# Minibinder substitutions against a putative Se/S carrier protein-like target

The target was the putative Se/S carrier protein-like domain-containing protein from Fusobacteriaceae.

Target sequence: MIKEETFLLLAADSTHLIIKSEKLLKENEIECRIIPLPSEVKATCGLSIRLELEYKERADEILKSNGIELEKYSVIKKGLKKHIEKIN

Starting binder sequence: HLSPRELRELGKELADEVMEMLSEGSSEEEIRELLGQLDREGVRALIRAARRARRMYRRDPRFFSLMEITEEIVETMIRIVEEYHRENFGSQ

Backbone model:
């Protein structure tokens, strides 16, 4: 049985920024959680934020209002296969 | 035909996936179903990455707690994958 998932991934070089951003998003009632930064995005050890794609515009607004810029990616997982595309 | 670098990257991605599944309450049966999609080289890559994750946990447990990964989750991952390897591909 193949599981299919689609989600938004937020990434940055700063672990501190990822932690702050997750807190801010949760304070604004956006469900999200910290996950490891996928190797396809960058090979270094790091953190990222996962959330549902439907929250993208709300999350963008909240982060922008607080002066935070994160790289954004759309992730599609089918079983063990991932397709990751950078988005704006 | 994956290069050594590609195998290391695959192993890391698989270890991250297994740890996430365990943290969300997935059963050992569900983990073994995922392992069934891998060949011998894939399972070996995962074992190496799982052992690396344990070493990293021991150096920085707080990094793992941010992702809700406990020592028990890391040890459970290692046990399951090593048992699977022995059962399906023999020793080593």
């Amino acid at each position: 049985m193949i599981k299919e998932e689609t989600f938004l991934l937020l990434a940055a070089d700063s672990t501190h920024l990822i932690i702050k951003s997750e807190k801010l998003l949760k304070e604004n009632e956006i469900e999200c959680r910290i996950i490891p930064l996928p190797s396809e995005v960058k090979a270094t050890c790091g953190l990222s934020i996962r959330l549902e794609l439907e929250y993208k515009e709300r999350a963008d607004e909240i982060l922008k209002s607080n002066g935070i810029e994160l790289e954004k990616y759309s992730v599609i997982k089918k079983g063990l296969k991932k397709h990751i595309e950078k988005i704006n | 035909h994956l290069s050594p670098r590609e195998l290391r990257e695959l192993g890391k991605e698989l270890a991250d996936e297994v740890m996430e599944m365990l943290s969300e309450g997935s059963s050992e049966e569900e983990i073994r179903e995922l392992l069934g999609q891998l060949d011998r080289e894939g399972v070996r890559a995962l074992i190496r990455a799982a052992r690396r994750a344990r070493r990293m946990y021991r150096r920085d447990p707080r990094f793992f707690s941010l992702m809700e990964i406990t020592e028990e989750i890391v040890e459970t991952m290692i046990r399951i994958v090593e048992e699977y390897h022995r059962e399906n591909f023999g020793s080593q």

All structures and changes in binding described here were predicted, not measured.

## Step 1: E20Y

E20Y replaced a glutamate in binder helix 1 whose contacts were unknown, because the starting design could not be placed reliably on the target. Following this substitution, the binder was predicted to bind far more tightly, and it became the reference, the design to beat. Y20 lay against target R33, I35 and R50 and hydrogen-bonded to R50. Its ring probably supplied a broad packing surface, with a polar tip suited to the arginines.

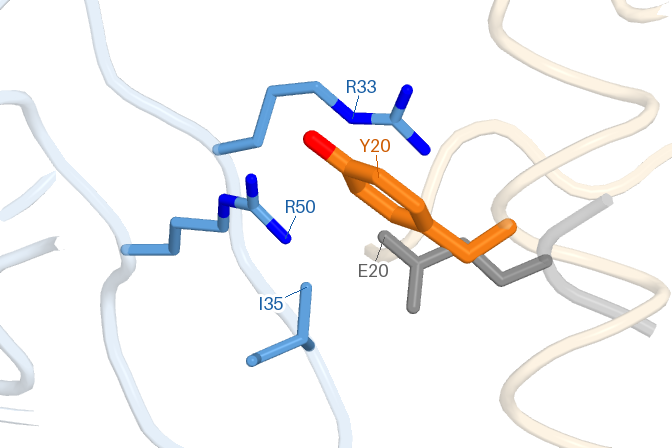
E20Y, with the old side chain in gray, the new one in orange and target R33, I35 and R50 in blue. Each close-up shows one of several predicted models, with close polar atoms joined by dashes; some don't hold up in repeat predictions, and the text doesn't count them.

## Step 2: L66W

L66W enlarged a helix 4 leucine that rested on target I19. In this variant, the binder's modelled hold was weaker, and leucine stayed. W66 reached target T15 and L47 as well as I19, so the extra contact may have come with a poorer fit.

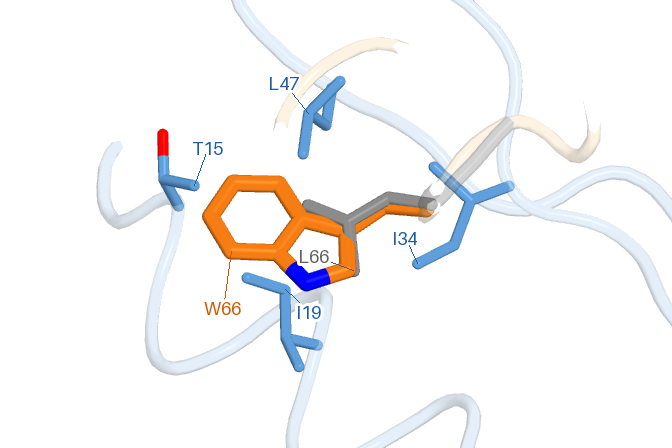
L66W beside target T15, I19, I34 and L47.

## Step 3: E68D

E68D shortened a binder loop residue that formed salt bridges with target K26 and R33 and packed against R33. In the model, it appeared to leave binding about the same, and it was not kept. D68 retained only the R33 salt bridge, suggesting that the other contacts added little.

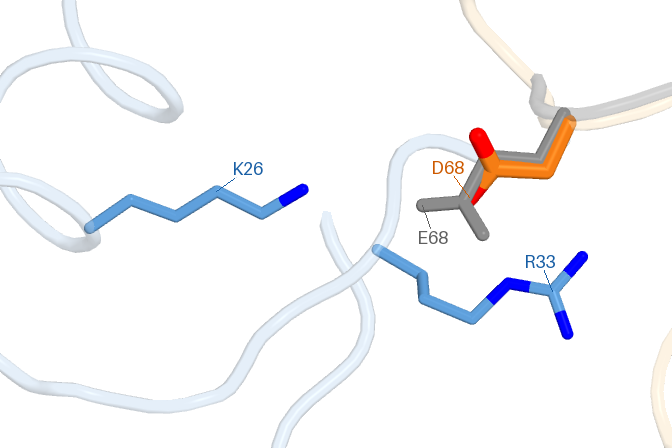
E68D with target K26 and R33.

## Step 4: L66R

L66R put a charged side chain where leucine met target I19. The binder was expected to bind less tightly than the reference, which stood. R66 still touched I19, but this nonpolar spot probably suited a charged group less well.

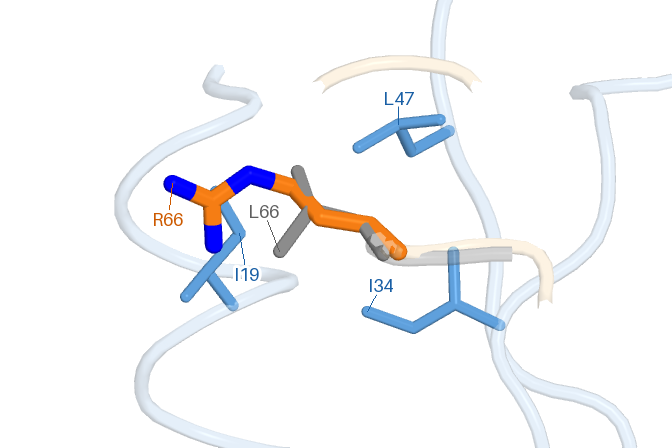
L66R near target I19, I34 and L47.

## Step 5: S23D

S23D replaced a helix 1 serine that hydrogen-bonded to target R33. The variant's predicted hold was far weaker, and it was dropped. No reliable bound arrangement emerged. Although aspartate can pair with arginine, this site may have needed serine's small, neutral hydroxyl.

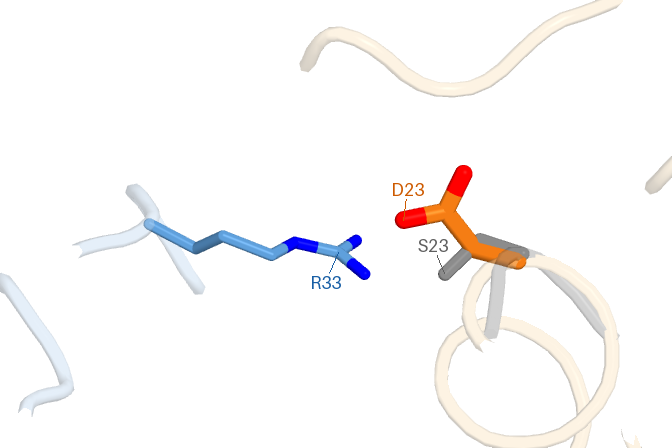
S23D laid onto the reference's pose, with target R33.

## Step 6: Y20Q

Y20Q removed the ring that lay against target R33, I35 and R50. In the model, this left the binder far worse at binding, so tyrosine remained. Q20 touched only I35, and binder E68 also lost its packing against R33. Like the original glutamate, glutamine apparently could not cover the surface that tyrosine did.

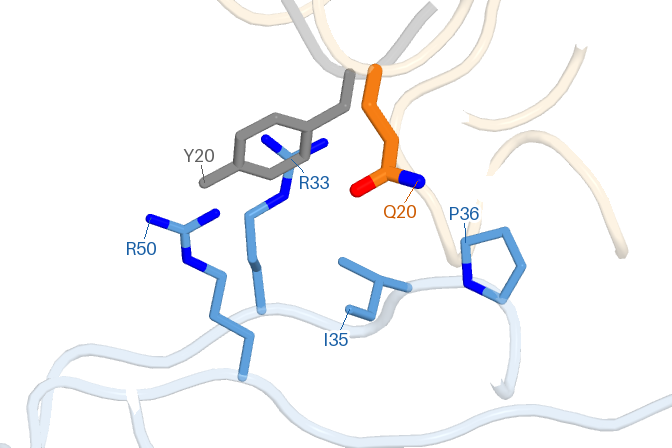
Y20Q among target R33, I35, P36 and R50.

## Step 7: L66K

L66K exchanged the leucine against target I19 for lysine. Following this substitution, the binder was predicted to bind far less tightly, and the reference was retained. The variant had no dependable placement. Together with tryptophan and arginine, lysine pointed to a preference for a medium-sized nonpolar side chain here.

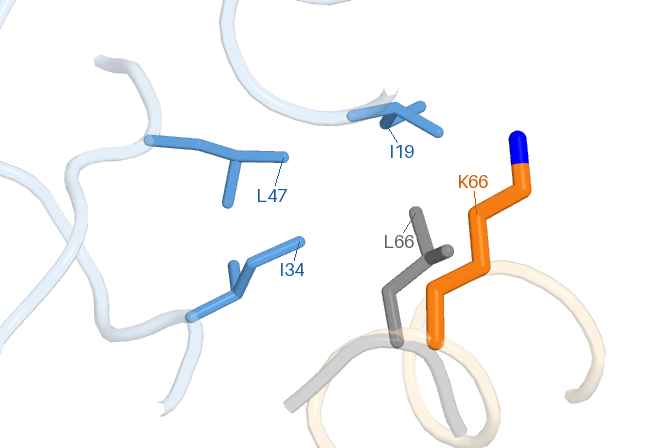
L66K overlaid on the reference's pose, with target I19, I34 and L47.

## Step 8: E13Q

E13Q neutralized a helix 1 glutamate that hydrogen-bonded to target S39, including its backbone, formed a salt bridge with target K82 and sat near the like-charged target E40. The computed hold was essentially unchanged, and glutamate stayed. Q13 kept a hydrogen bond to S39. Losing the attraction to K82 may have been offset by less repulsion from E40.

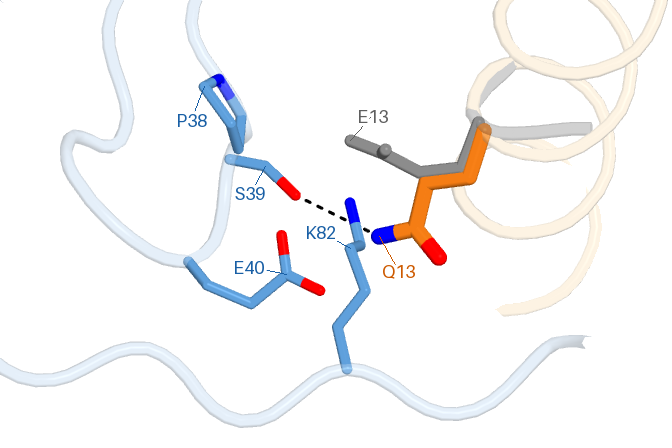
E13Q alongside target P38, S39, E40 and K82.

## Step 9: S23P

S23P removed the hydroxyl that bonded to target R33. In the model, the binder appeared far worse at binding, and serine was retained. P23 only grazed R33. Proline may also have distorted the helix, but both replacements at this position were consistent with a need for serine's hydrogen bond.

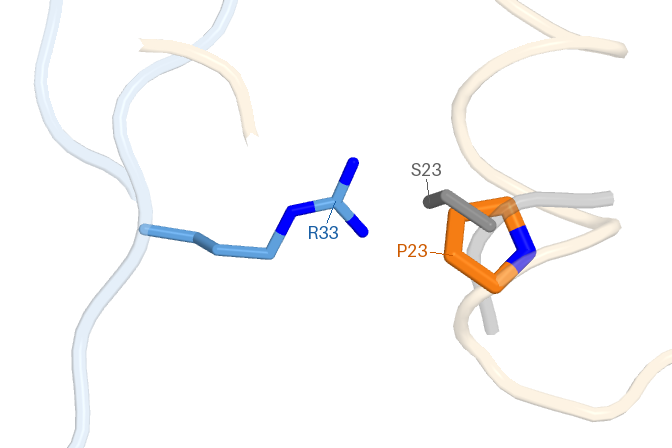
S23P next to target R33.

## Step 10: E17I

E17I replaced a helix 1 glutamate that formed a salt bridge with target K77 while lying near the acidic target E5. The binder was expected to bind far less tightly, and the substitution was discarded. Its position on the target was too uncertain to assign contacts, though losing the charge that paired with K77 was a plausible cause.

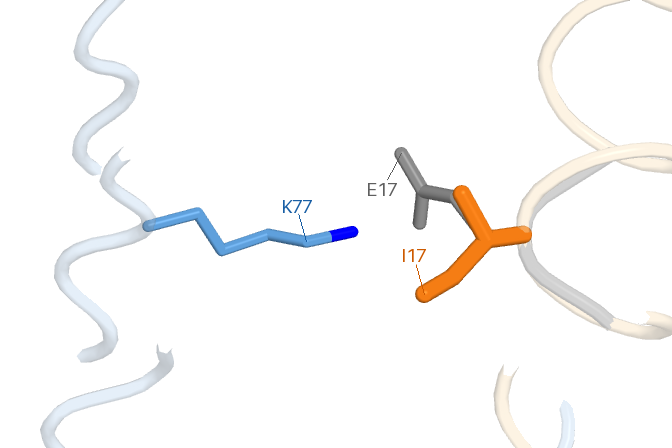
E17I placed on the reference's pose, with target K77.

## Step 11: E9V

E9V changed a helix 1 glutamate that had no consistent contact with the target. In this variant, the predicted hold was stronger, and E9V/E20Y became the reference. V9 only brushed target S39, so the contacts did not readily explain the gain.

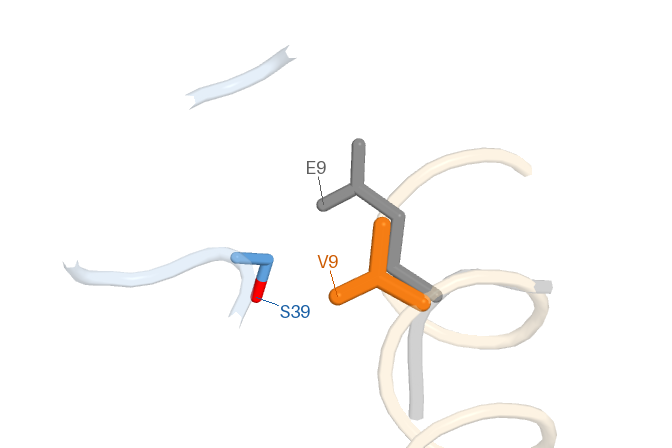
E9V with target S39.

## Step 12: M67L

M67L altered a helix 4 methionine that nestled against target I34, I35, P36 and L47 and made a backbone hydrogen bond to target R33. Modelled binding appeared no better or worse, and methionine stayed. L67 kept everything but the L47 contact, suggesting that a similar hydrophobic side chain could do the same job.

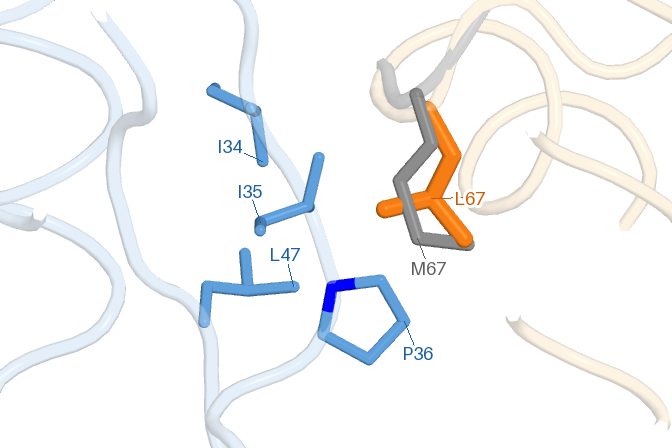
M67L against target I34, I35, P36 and L47.

## Step 13: L14A

L14A trimmed a helix 1 leucine that made only glancing contact with target L80. Following this substitution, the binder was predicted to bind more tightly, making E9V/L14A/E20Y the reference. Binder A14 and E17 now both packed against L80, while binder E33 in helix 2 met target M1 and hydrogen-bonded to the backbone of target I2. The smaller side chain probably let the surfaces settle closer together.

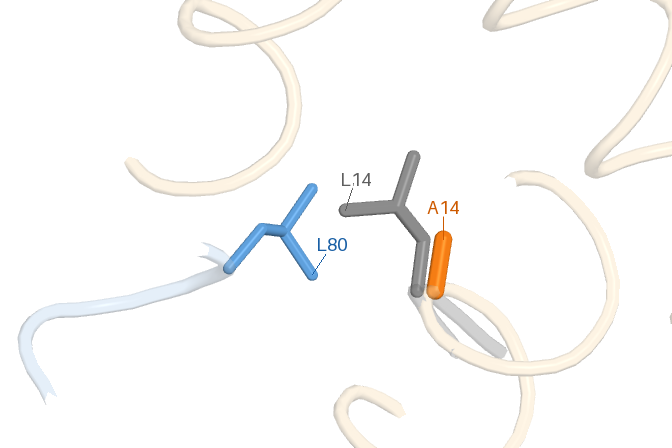
L14A beside target L80.

## Step 14: E68R

E68R reversed the charge of the loop glutamate paired with target K26 and R33. The variant's computed hold was about the same, and it was not adopted. R68 leaned on R33 despite their like charges and hydrogen-bonded to the backbone of target C32. As with aspartate, the result suggested that the original salt bridges were not decisive.

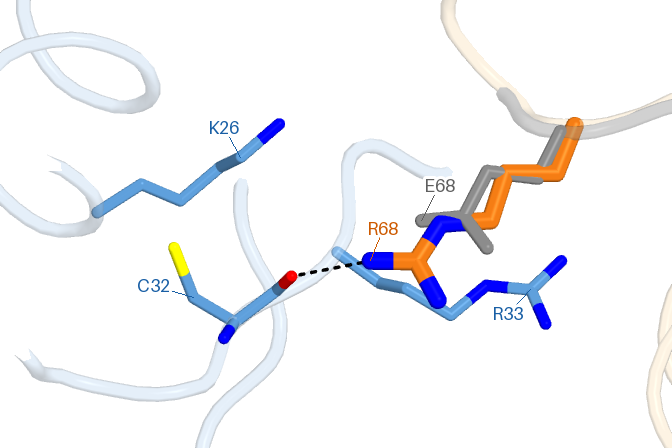
E68R near target K26, C32 and R33.

## Step 15: E17D

E17D shortened the glutamate that paired with target K77, rested on target L80 and lay near target E5. In the model, binding appeared neither better nor worse, so the reference stood. D17 kept the K77 and L80 contacts and was no longer close to E5.

Elsewhere, binder Q37 gained contact with target G79, and binder E68 approached the like-charged target E22. Binder A14 and M67 lost their packing against target L80 and L47, respectively. Set beside isoleucine, aspartate suggested that negative charge mattered more here than length.

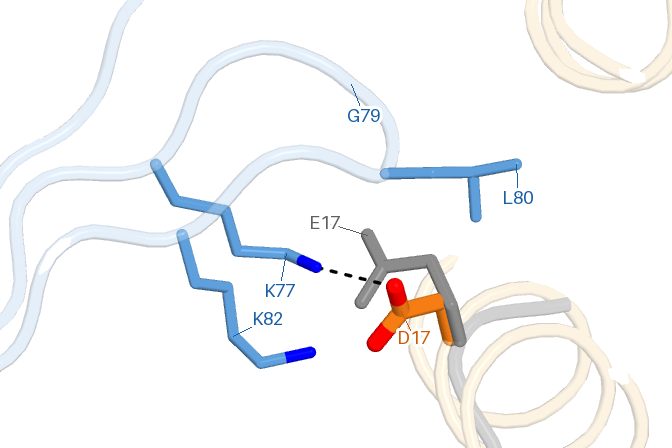
E17D with target K77, G79, L80 and K82.

## Step 16: E13S

E13S shrank the glutamate that bonded to target S39 and K82 near target E40. The binder was predicted to bind about as tightly as the reference, which was kept. S13 made only a hydrogen bond to K82. As with glutamine, a neutral polar residue seemed sufficient.

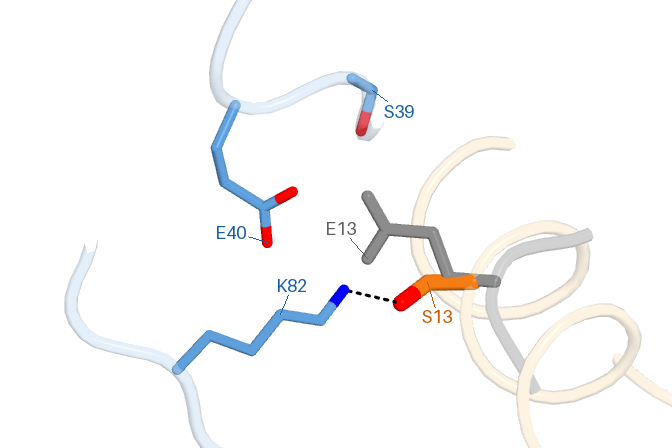
E13S alongside target S39, E40 and K82.

## Step 17: D16F

D16F replaced a helix 1 aspartate lying against target P36. In this variant, the modelled hold was essentially unchanged, and aspartate stayed. F16 also touched only P36, so the larger ring apparently found nothing more to grip.

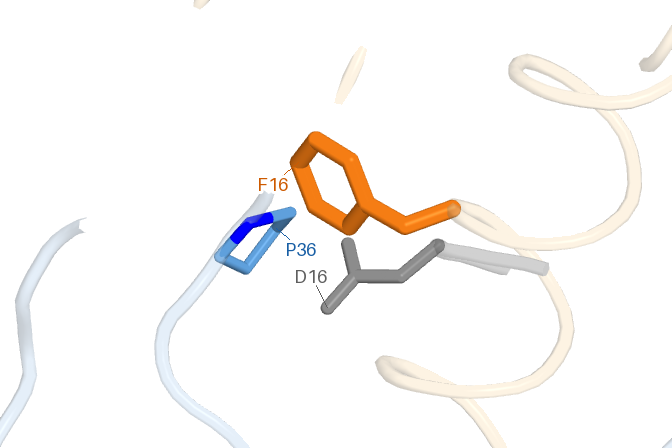
D16F next to target P36.

## E9V/L14A/E20Y and what the target favored

The best design overall carried E9V/L14A/E20Y. It had a confidently modelled interface and was predicted to bind far better than the start.

Final binder sequence: HLSPRELRVLGKEAADEVMYMLSEGSSEEEIRELLGQLDREGVRALIRAARRARRMYRRDPRFFSLMEITEEIVETMIRIVEEYHRENFGSQ

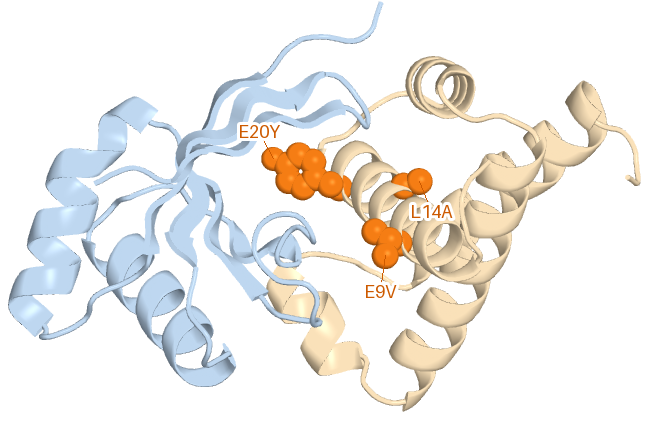
The final complex, with the target in pale blue, the binder in pale orange and the E9V/L14A/E20Y side chains as orange spheres.

The predictions favored a binder whose helix 1 presented tyrosine at position 20 to target R33, I35 and R50, serine at 23 to target R33, and an acidic side chain at 17 to target K77. They also favored a small alanine at 14 against target L80 and, for unclear reasons, valine over glutamate at 9. In helix 4, they preferred medium-sized hydrophobic residues: leucine at 66 against target I19, and methionine or leucine at 67 against target I34, I35 and P36.

Binder positions 13, 16 and 68 tolerated the substitutions tried without benefiting. Binder E24, E33, L34, Q37, L38 and F63 also contacted the target but were not varied, so their importance remained untested.

The changes to avoid, according to the predictions, were glutamate or glutamine at binder position 20, aspartate or proline at 23, a nonpolar isoleucine in place of the acid at 17, and a bulky or positively charged side chain at 66.